User: My target is a pyridoxamine 5'-phosphate oxidase family protein from Mycobacteriaceae. The site lies mostly along a strand, loop and helix near its N-terminus, and the binder is an antibody Fv.

Target: MTTFDSDPILELTEYEAWAKLASVTLGRLATSVAGQPEIFPVNFVVQRHTIVLRTAEGTKLLSALINQCVAFEADDHDVYEGWSVIVKGQARVLDDATDIAEAERAQVMPWIPTVKRRFLRITPSAISGRRFRFGGEPDDWSDPS

Starting antibody: VH: QVQLQESGPGLVKPSETLSLTCTVSGFSSSEPNFHWVRQAPGKGLEWLGVIISPEDADYNTPFTSRLTISVDTSKNQFSLKLSSVTAADTAVYYCARNDESAFVHWGQGTLVTVSS VL: EIVLTQSPDFQSVTPKEKVTITCRASQSVSKLLHWYQQKPDQSPKLLIKHAKTLQSGIPSRFSGSGSGTDFTLTINSLEAEDAATYYCQQVRRLPPTFGQGTKLEIK

Predicted starting complex, target first:
């Protein structure tokens, strides 16, 4: 039975993308040093259209932020549908007391309570996202253009 | 099936705060997809803001200093407060809900007049 | 902010004629453009989503086309009930914006 079939991949608006990011707490930070990509799983929170995350001092992640340009990704799915959001921007380590106090209010889940923590903030230059619908192929007469 | 209903005072004095509530019925969702839009008499549609999460909203630039949008998920309600109003804030105020980015559901609108 | 410019602002049309309303965006909005109809004293009503997709319950005489910056709403055989103001809306970039509106009247 044919129903209202839409494109199985839809572009998310910026407001939908930020709302999706706000609904999850685990993401992936991608960095590049001299053309070598690295990916780090991170816990994060959205704060005022930025990504706030915690990391331990002296980690490989802190060393990888030499060029400050990063990509961040988060996603979720169930058996019927999923979404993925990418934020591109610049990451910086927060050093100022005012910035740190603001980041603490985001309540990013600590990994280990006794380890010294540094906050990273990603200031976005671009956000994009997609929603996927899993299932059968479109009808032969559908025009996906 | 989804219904949105705006409520609040129809008359607000200049310099005071305009306060509106949108009540959602016929549907329950874990994602906030709610917007406020207004329309001055005889004019076009103006987007005011959207709920991004229970703790965060996004606002149209002219309103960032005066506008607060909030949600009470336990009551299926979301609210608008616009401070320091002038006659230029006289408009019909709509709440709307998006589905796949399009504003599919609209309340019937409530006229708010700013006058002494 | 992305500015949407509709054309014409106003048009008086004869029933059964074809009507074309255009919407031009100041920068690309991809397919993230929607069309709404608003009758006097009523809320806006979604007609077309994602530039081309007809909303459920909307008559097939309405159609949309375009991508990027140039979009068109077409009413192929105008009916008296189509007298209304029509708005395009982009949602690609915050803030979402509306065109200034196109008012259609029936001769």
């Amino acid at each position: 039975m044919t129903t209202f079939d839409s494109d199985p991949i839809l572009e998310l608006t910026e407001y939908e993308a930020w709302a999706k990011l706000a609904s999850v707490t685990l993401g992936r930070l991608a960095t590049s040093v001299a053309g070598q990509p690295e990916i780090f799983p991170v816990n994060f929170v959205v704060q005022r259209h930025t990504i706030v995350l915690r990391t331990a001092e002296g980690t490989k992640l802190l060393s990888a932020l030499i060029n400050q340009c990063v990509a961040f990704e988060a996603d979720d799915h169930d058996v019927y549908e999923g979404w993925s959001v990418i934020v591109k921007g610049q990451a910086r380590v927060l050093d100022d007391a005012t910035d740190i106090a603001e980041a603490e209010r985001a309540q990013v889940m600590p990994w280990i309570p006794t380890v010294k923590r540094r906050f990273l903030r990603i200031t976005p230059s671009a956000i994009s996202g997609r929603r996927f619908r899993f299932g059968g192929e479109p009808d032969d007469w559908s025009d996906p253009s | 099936q989804v219904q949105l209903q705006e409520s609040g005072p129809g008359l607000v004095k200049p310099s005071e705060t305009l306060s509106l509530t949108c009540t959602v019925s016929g549907f329950s969702s874990s994602e906030p997809n709610f917007h406020w839009v207004r329309q001055a008499p005889g004019k076009g549609l103006e987007w005011l803001g959207v709920i991004i999460s229970p703790e965060d909203a996004d606002y149209n630039t002219p309103f960032t200093s005066r506008l607060t949008i909030s949600v009470d998920t336990s009551k299926n309600q979301f609210s608008l407060k616009l401070s320091s109003v002038t006659a230029a804030d006289t408009a019909v105020y709509y709440c709307a809900r998006n589905d796949e980015s399009a504003f599919v559901h609209w309340g019937q609108g409530t006229l708010v007049t700013v006058s002494s | 902010e992305i500015v949407l410019t509709q054309s014409p602002d106003f048009q008086s049309v004869t029933p059964k004629e074809k009507v074309t309303i255009t919407c031009r965006a100041s920068q690309s909005v991809s397919k993230l453009l929607h069309w709404y109809q608003q009758k006097p004293d009523q809320s806006p009503k979604l007609l077309i989503k994602h530039a081309k997709t007809l909303q459920s319950g909307i008559p097939s005489r309405f159609s949309g086309s375009g991508s990027g910056t140039d979009f068109t709403l077409t009413i192929n055989s105008l009916e008296a009930e189509d007298a209304a103001t029509y708005y395009c809306q982009q949602v690609r970039r915050l803030p979402p914006t509306f065109g200034q509106g196109t008012k259609l009247e029936i001769k």

How do they meet?

Reply: Every structure and outcome here is a model's prediction, plausible but unmeasured. Numbering runs sequentially along each chain, without an antibody scheme.

Target Tyr15 sits among heavy-chain His35 and light-chain Val91, Leu94 and Pro96. Around it are salt bridges: light-chain arginines pair with target Glu11 and Glu14, and heavy-chain glutamates with target Lys20, Arg131 and Arg133. Each design is built on and compared with the best so far, called the template.

User: What happens with heavy-chain histidine 35 to valine and aspartate 56 to glutamine?

Reply: The design ranks far lower. In the template, His35 rests against target Tyr15, while Asp56 only grazes target Arg48 and His49. The variant cannot be placed reliably, so its contacts are unknown. Losing the ring beside Tyr15 is a plausible cause, though neither swap is tested alone.

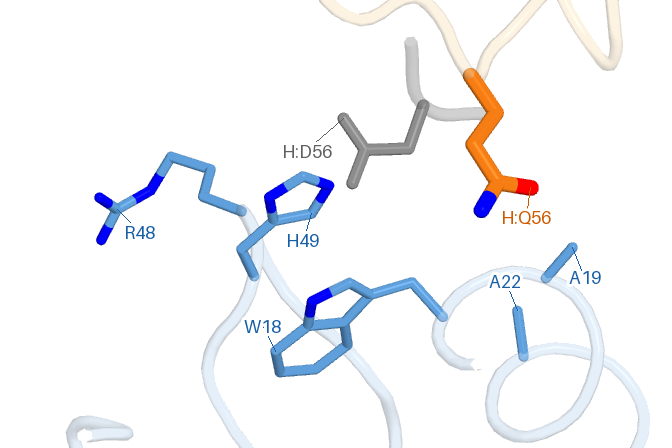
Heavy-chain aspartate 56 to glutamine, with the old side chain gray, the new one orange, and target Trp18, Ala19, Ala22, Arg48 and His49 blue. These views use one predicted model apiece and draw its polar contacts as dashes; the discussion ignores those that don't recur across predictions.

User: And heavy-chain phenylalanine 103 to tyrosine with light-chain leucine 94 to phenylalanine?

Reply: This is predicted to bind far worse. Phe103 brushes target Tyr15, whereas Leu94 lies against target Glu14 and Tyr15 and makes a backbone hydrogen bond to Glu14. No dependable arrangement emerges after the swaps. The space around Tyr15 may not accommodate the added bulk.

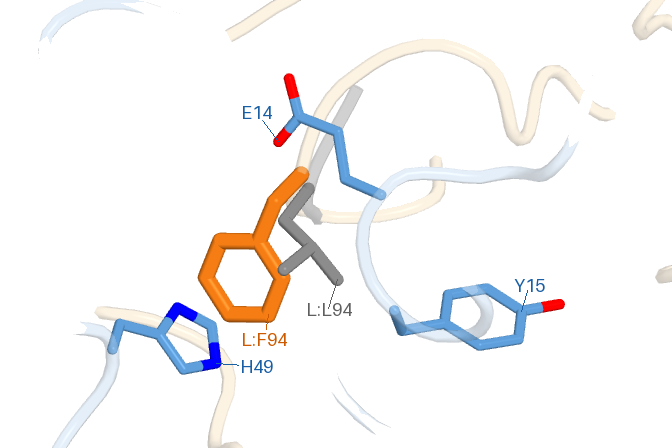
Light-chain leucine 94 to phenylalanine, with target Glu14, Tyr15 and His49.

User: What about heavy-chain alanine 57 to valine and light-chain proline 96 to serine?

Reply: It ranks lower. Ala57 has only slight contact with target His49, but Pro96 presses on target Tyr15. The new complex is too uncertain to read, although a small polar serine would presumably be a poor substitute for proline's nonpolar ring.

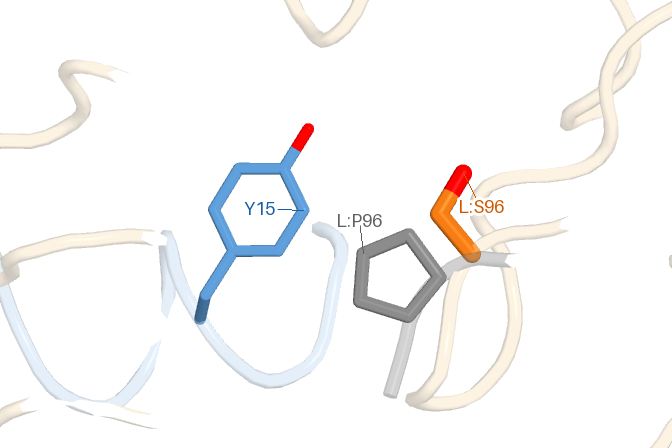
Light-chain proline 96 to serine, with target Tyr15.

User: How about light-chain arginine 92 to tyrosine and arginine 93 to asparagine?

Reply: Predicted binding is far worse. These CDR-L3 arginines form salt bridges with target Glu11 and Glu14, respectively. With neutral replacements, the antibody has no trustworthy placement, suggesting that this acidic stretch favors positive charge opposite it.

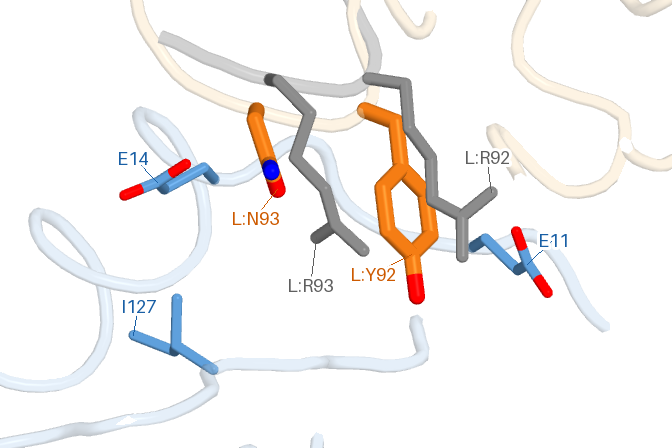
Light-chain arginine 92 to tyrosine and arginine 93 to asparagine, with target Glu11, Glu14 and Ile127.

User: What about heavy-chain asparagine 98 to aspartate and light-chain leucine 94 to isoleucine?

Reply: This design ranks higher and becomes the template. Asn98 only skims target Tyr15 and Glu16, while Asp98 lies against Tyr15 and hydrogen bonds to it, despite the nearby negative charge of Glu16. Ile94 keeps leucine's contacts with target Glu14 and Tyr15.

Elsewhere, heavy-chain Val50 now meets Tyr15, and the backbones of light-chain Arg92 and target Glu14 hydrogen bond. Tyr15 loses its contact with light-chain Val91 and its backbone hydrogen bond with heavy-chain Ser101. The fit around that tyrosine may improve overall, but the credit belongs to the pair.

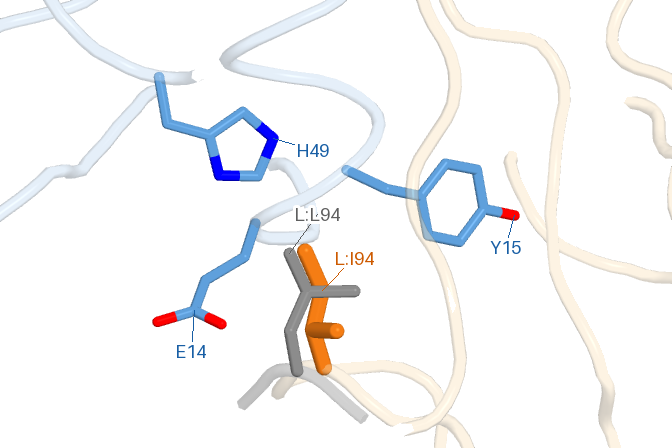
Light-chain leucine 94 to isoleucine, with target Glu14, Tyr15 and His49.

User: And heavy-chain proline 54 to glutamate with glutamate 100 to aspartate?

Reply: That is predicted to bind worse. Position 54 makes no consistent target contact in either form. Glu100 bridges to target Arg131 and Arg133, while Asp100 retains only Arg131. A shorter side chain may cover this patch less well, or losing proline may loosen CDR-H2.

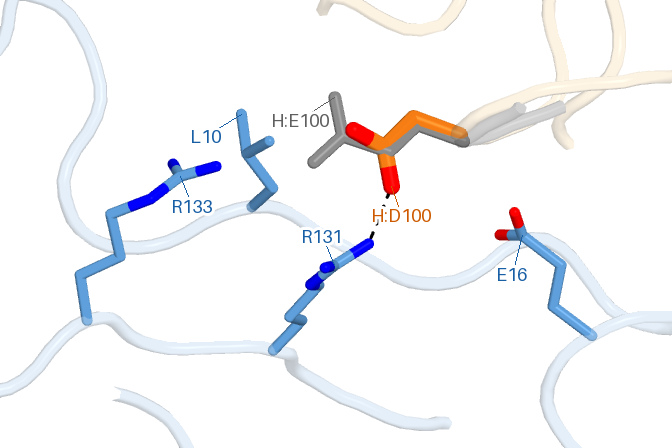
Heavy-chain glutamate 100 to aspartate, with target Leu10, Glu16, Arg131 and Arg133.

User: What does heavy-chain serine 53 to aspartate do?

Reply: The design ranks lower. Ser53 lightly touches target Ala22, and Asp53 finds no lasting partner on the target. So small a contact change does not explain the result.

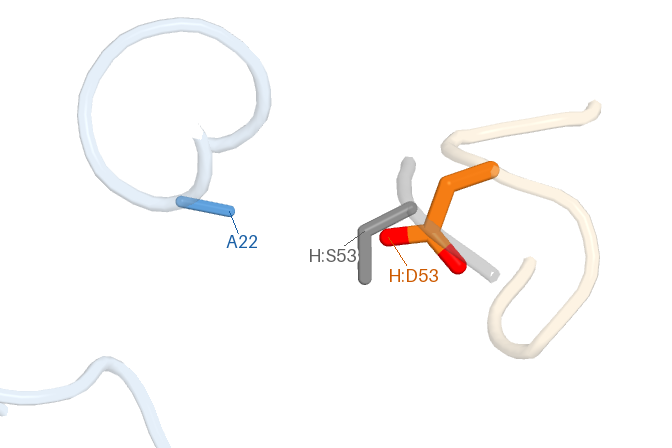
Heavy-chain serine 53 to aspartate, with target Ala22.

User: And light-chain arginine 92 to lysine?

Reply: It is predicted to bind better, and the swap joins the template. Lysine preserves both the salt bridge to target Glu11 and the backbone hydrogen bond with target Glu14. Meanwhile, heavy-chain Glu100 settles against target Leu10 and loses its bridge to Arg131. Retaining the charge probably makes lysine acceptable, but the contacts do not show why it is preferred.

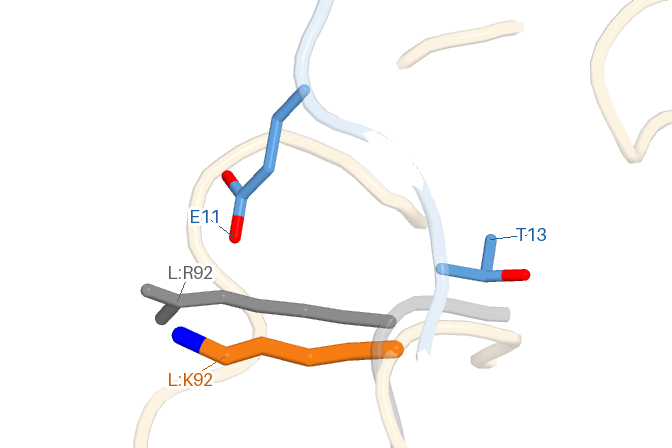
Light-chain arginine 92 to lysine, with target Glu11 and Thr13.

User: How about heavy-chain aspartate 98 to glutamate and light-chain serine 30 to asparagine?

Reply: This pair ranks far lower. Glu98 still hydrogen bonds to target Tyr15 and stays near Glu16, Asn30 still hydrogen bonds to target Glu11, and each adds packing against its partner. However, the antibody shifts, and light-chain Lys92 loses its backbone bond with target Glu14. The longer side chains may keep their partners at the cost of the overall alignment.

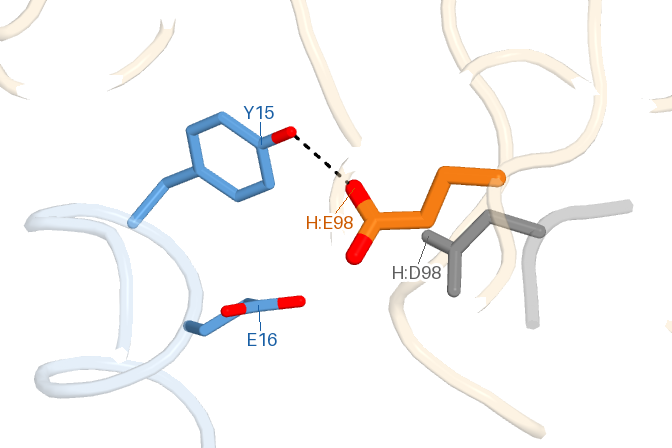
Heavy-chain aspartate 98 to glutamate, with target Tyr15 and Glu16.

User: What happens with heavy-chain glutamate 31 to glutamine?

Reply: Binding is predicted to be worse. Glu31 forms a salt bridge with target Lys20, whereas Gln31 has no persistent target contact. Heavy-chain Glu100 also ends up near the like-charged target Asp5. Since glutamine is similar in size to glutamate, the lost charge is the likely cause.

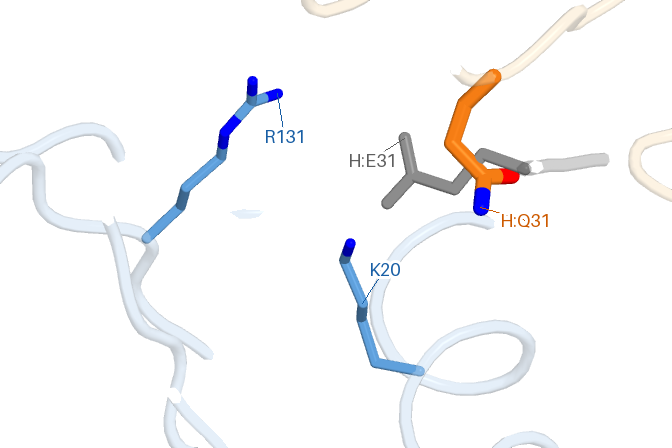
Heavy-chain glutamate 31 to glutamine, with target Lys20 and Arg131.

User: And heavy-chain glutamate 100 to glutamine with light-chain leucine 32 to valine?

Reply: The result ranks far lower. Glu100 lies against target Leu10 and bridges to Arg133, while Gln100 merely skims Thr2, Thr3, Leu10, Glu16 and Arg131. Leu32 covers target Glu11 and Thr13, but the shorter valine hardly reaches Thr13. Light-chain Ser30 also loses its hydrogen bond to Glu11, though light-chain Val91 regains target Tyr15. Looser contact at either position could be responsible.

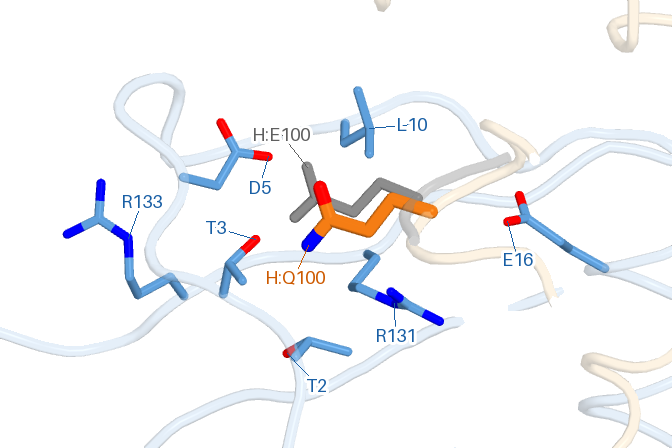
Heavy-chain glutamate 100 to glutamine, with target residues including Leu10, Glu16, Arg131 and Arg133.

User: What about heavy-chain serine 101 to arginine and light-chain isoleucine 94 to leucine?

Reply: This design is predicted to bind far worse. Ser101 makes a backbone hydrogen bond to target Glu16, and Ile94 sits against target Glu14 and Tyr15. The variant's position is too uncertain to assign contacts. Because the starting antibody accommodates Leu94, crowding by arginine seems the likelier cause, though it is not isolated.

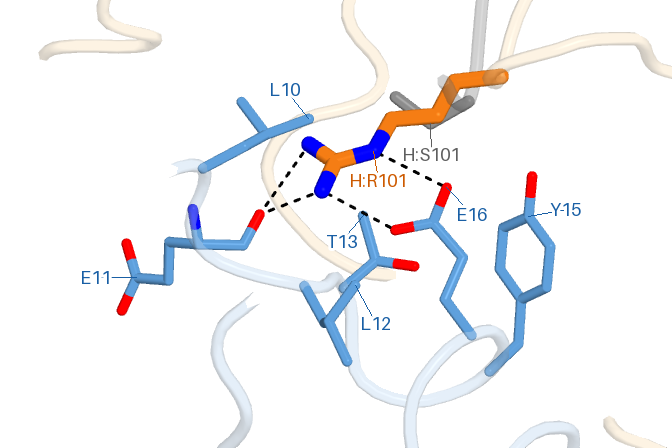
Heavy-chain serine 101 to arginine, with target residues including Thr13, Tyr15 and Glu16.

User: How about heavy-chain aspartate 58 to histidine and light-chain lysine 49 to threonine?

Reply: It ranks lower. His58 keeps aspartate's packing and hydrogen bond with target His49 and adds contact with Trp18. In the light-chain framework, Lys49 has no regular target contact, and Thr49 grazes target Thr3.

Elsewhere in the heavy chain, Asp98 gains packing against target Tyr15 as Val50 loses it, and Glu100 trades target Leu10 and Arg133 for Arg131. These mixed changes give no clear explanation.

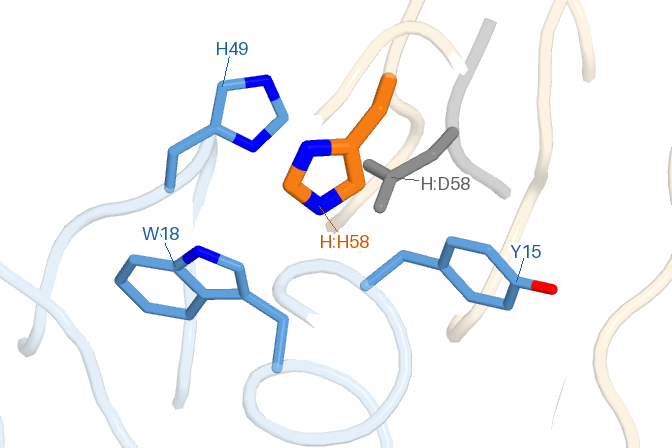
Heavy-chain aspartate 58 to histidine, with target Tyr15, Trp18 and His49.

User: And heavy-chain aspartate 58 to alanine with glutamate 100 to isoleucine?

Reply: The pair is predicted to bind better and enters the template. Ala58 gives up the hydrogen bond to target His49 and now only brushes it. Ile100 loses the bridge to target Arg133 but nestles against Phe4, Leu10 and Arg131. This patch may favor nonpolar packing over charge pairing, since even arginine has a hydrocarbon stem, but the swaps' contributions cannot be separated.

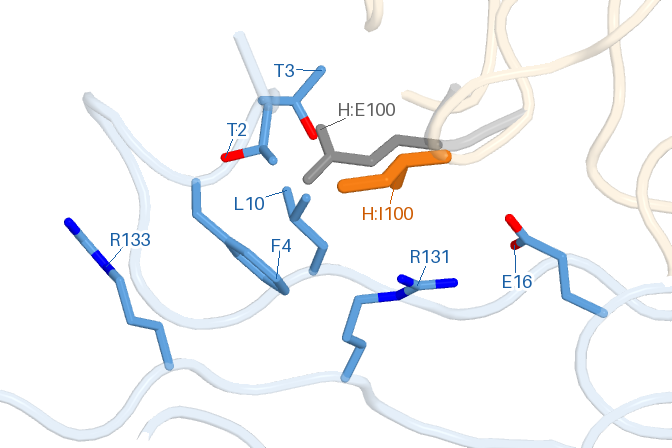
Heavy-chain glutamate 100 to isoleucine, with target residues including Phe4, Leu10, Arg131 and Arg133.

User: Which design is best overall?

Reply: The highest-ranked design is: VH: QVQLQESGPGLVKPSETLSLTCTVSGFSSSEPNFHWVRQAPGKGLEWLGVIISPEDAAYNTPFTSRLTISVDTSKNQFSLKLSSVTAADTAVYYCARDDISAFVHWGQGTLVTVSS VL: EIVLTQSPDFQSVTPKEKVTITCRASQSVSKLLHWYQQKPDQSPKLLIKHAKTLQSGIPSRFSGSGSGTDFTLTINSLEAEDAATYYCQQVKRIPPTFGQGTKLEIK

It carries heavy-chain Ala58, Asp98 and Ile100 with light-chain Lys92 and Ile94. It ranks far higher than the start, and its predicted interface is moderately confident.

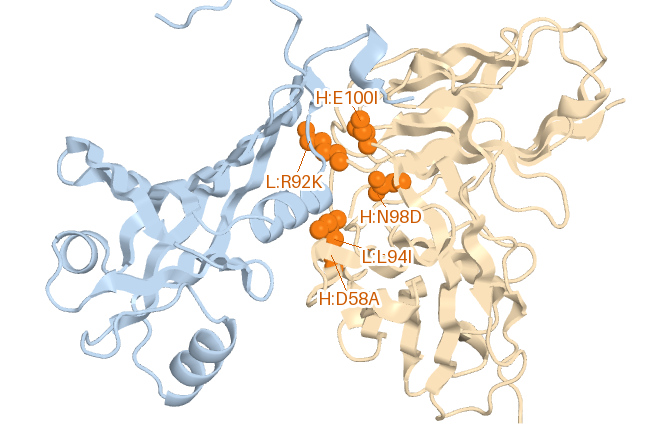
The final complex, with the target pale blue, the antibody pale orange, and side chains that differ from the start as orange spheres.

User: What does this target want from a binder?

Reply: The predictions favor a close fit around target Tyr15, with packing from heavy-chain His35, Val50 and Ile52 and light-chain Ile94 and Pro96, plus a hydrogen bond from the short heavy-chain Asp98. Along target Glu11 to Glu14, they favor positive charge in CDR-L3, with lysine over arginine at light-chain 92, alongside small polar Ser30 and nonpolar Leu32. In the heavy chain, they favor hydrophobic Ile100 against target Phe4 and Leu10, together with small Ala58. Glutamate also outranks glutamine at heavy-chain 31, although its salt bridge is not among the best design's main contacts.

They disfavor aspartate at heavy-chain 53. Judging only from paired swaps, they also argue against shrinking heavy-chain 35 or light-chain 32, putting serine at light-chain 96, neutralizing light-chain 92 and 93 together, and adding bulk at light-chain 94 or heavy-chain 98 and 101.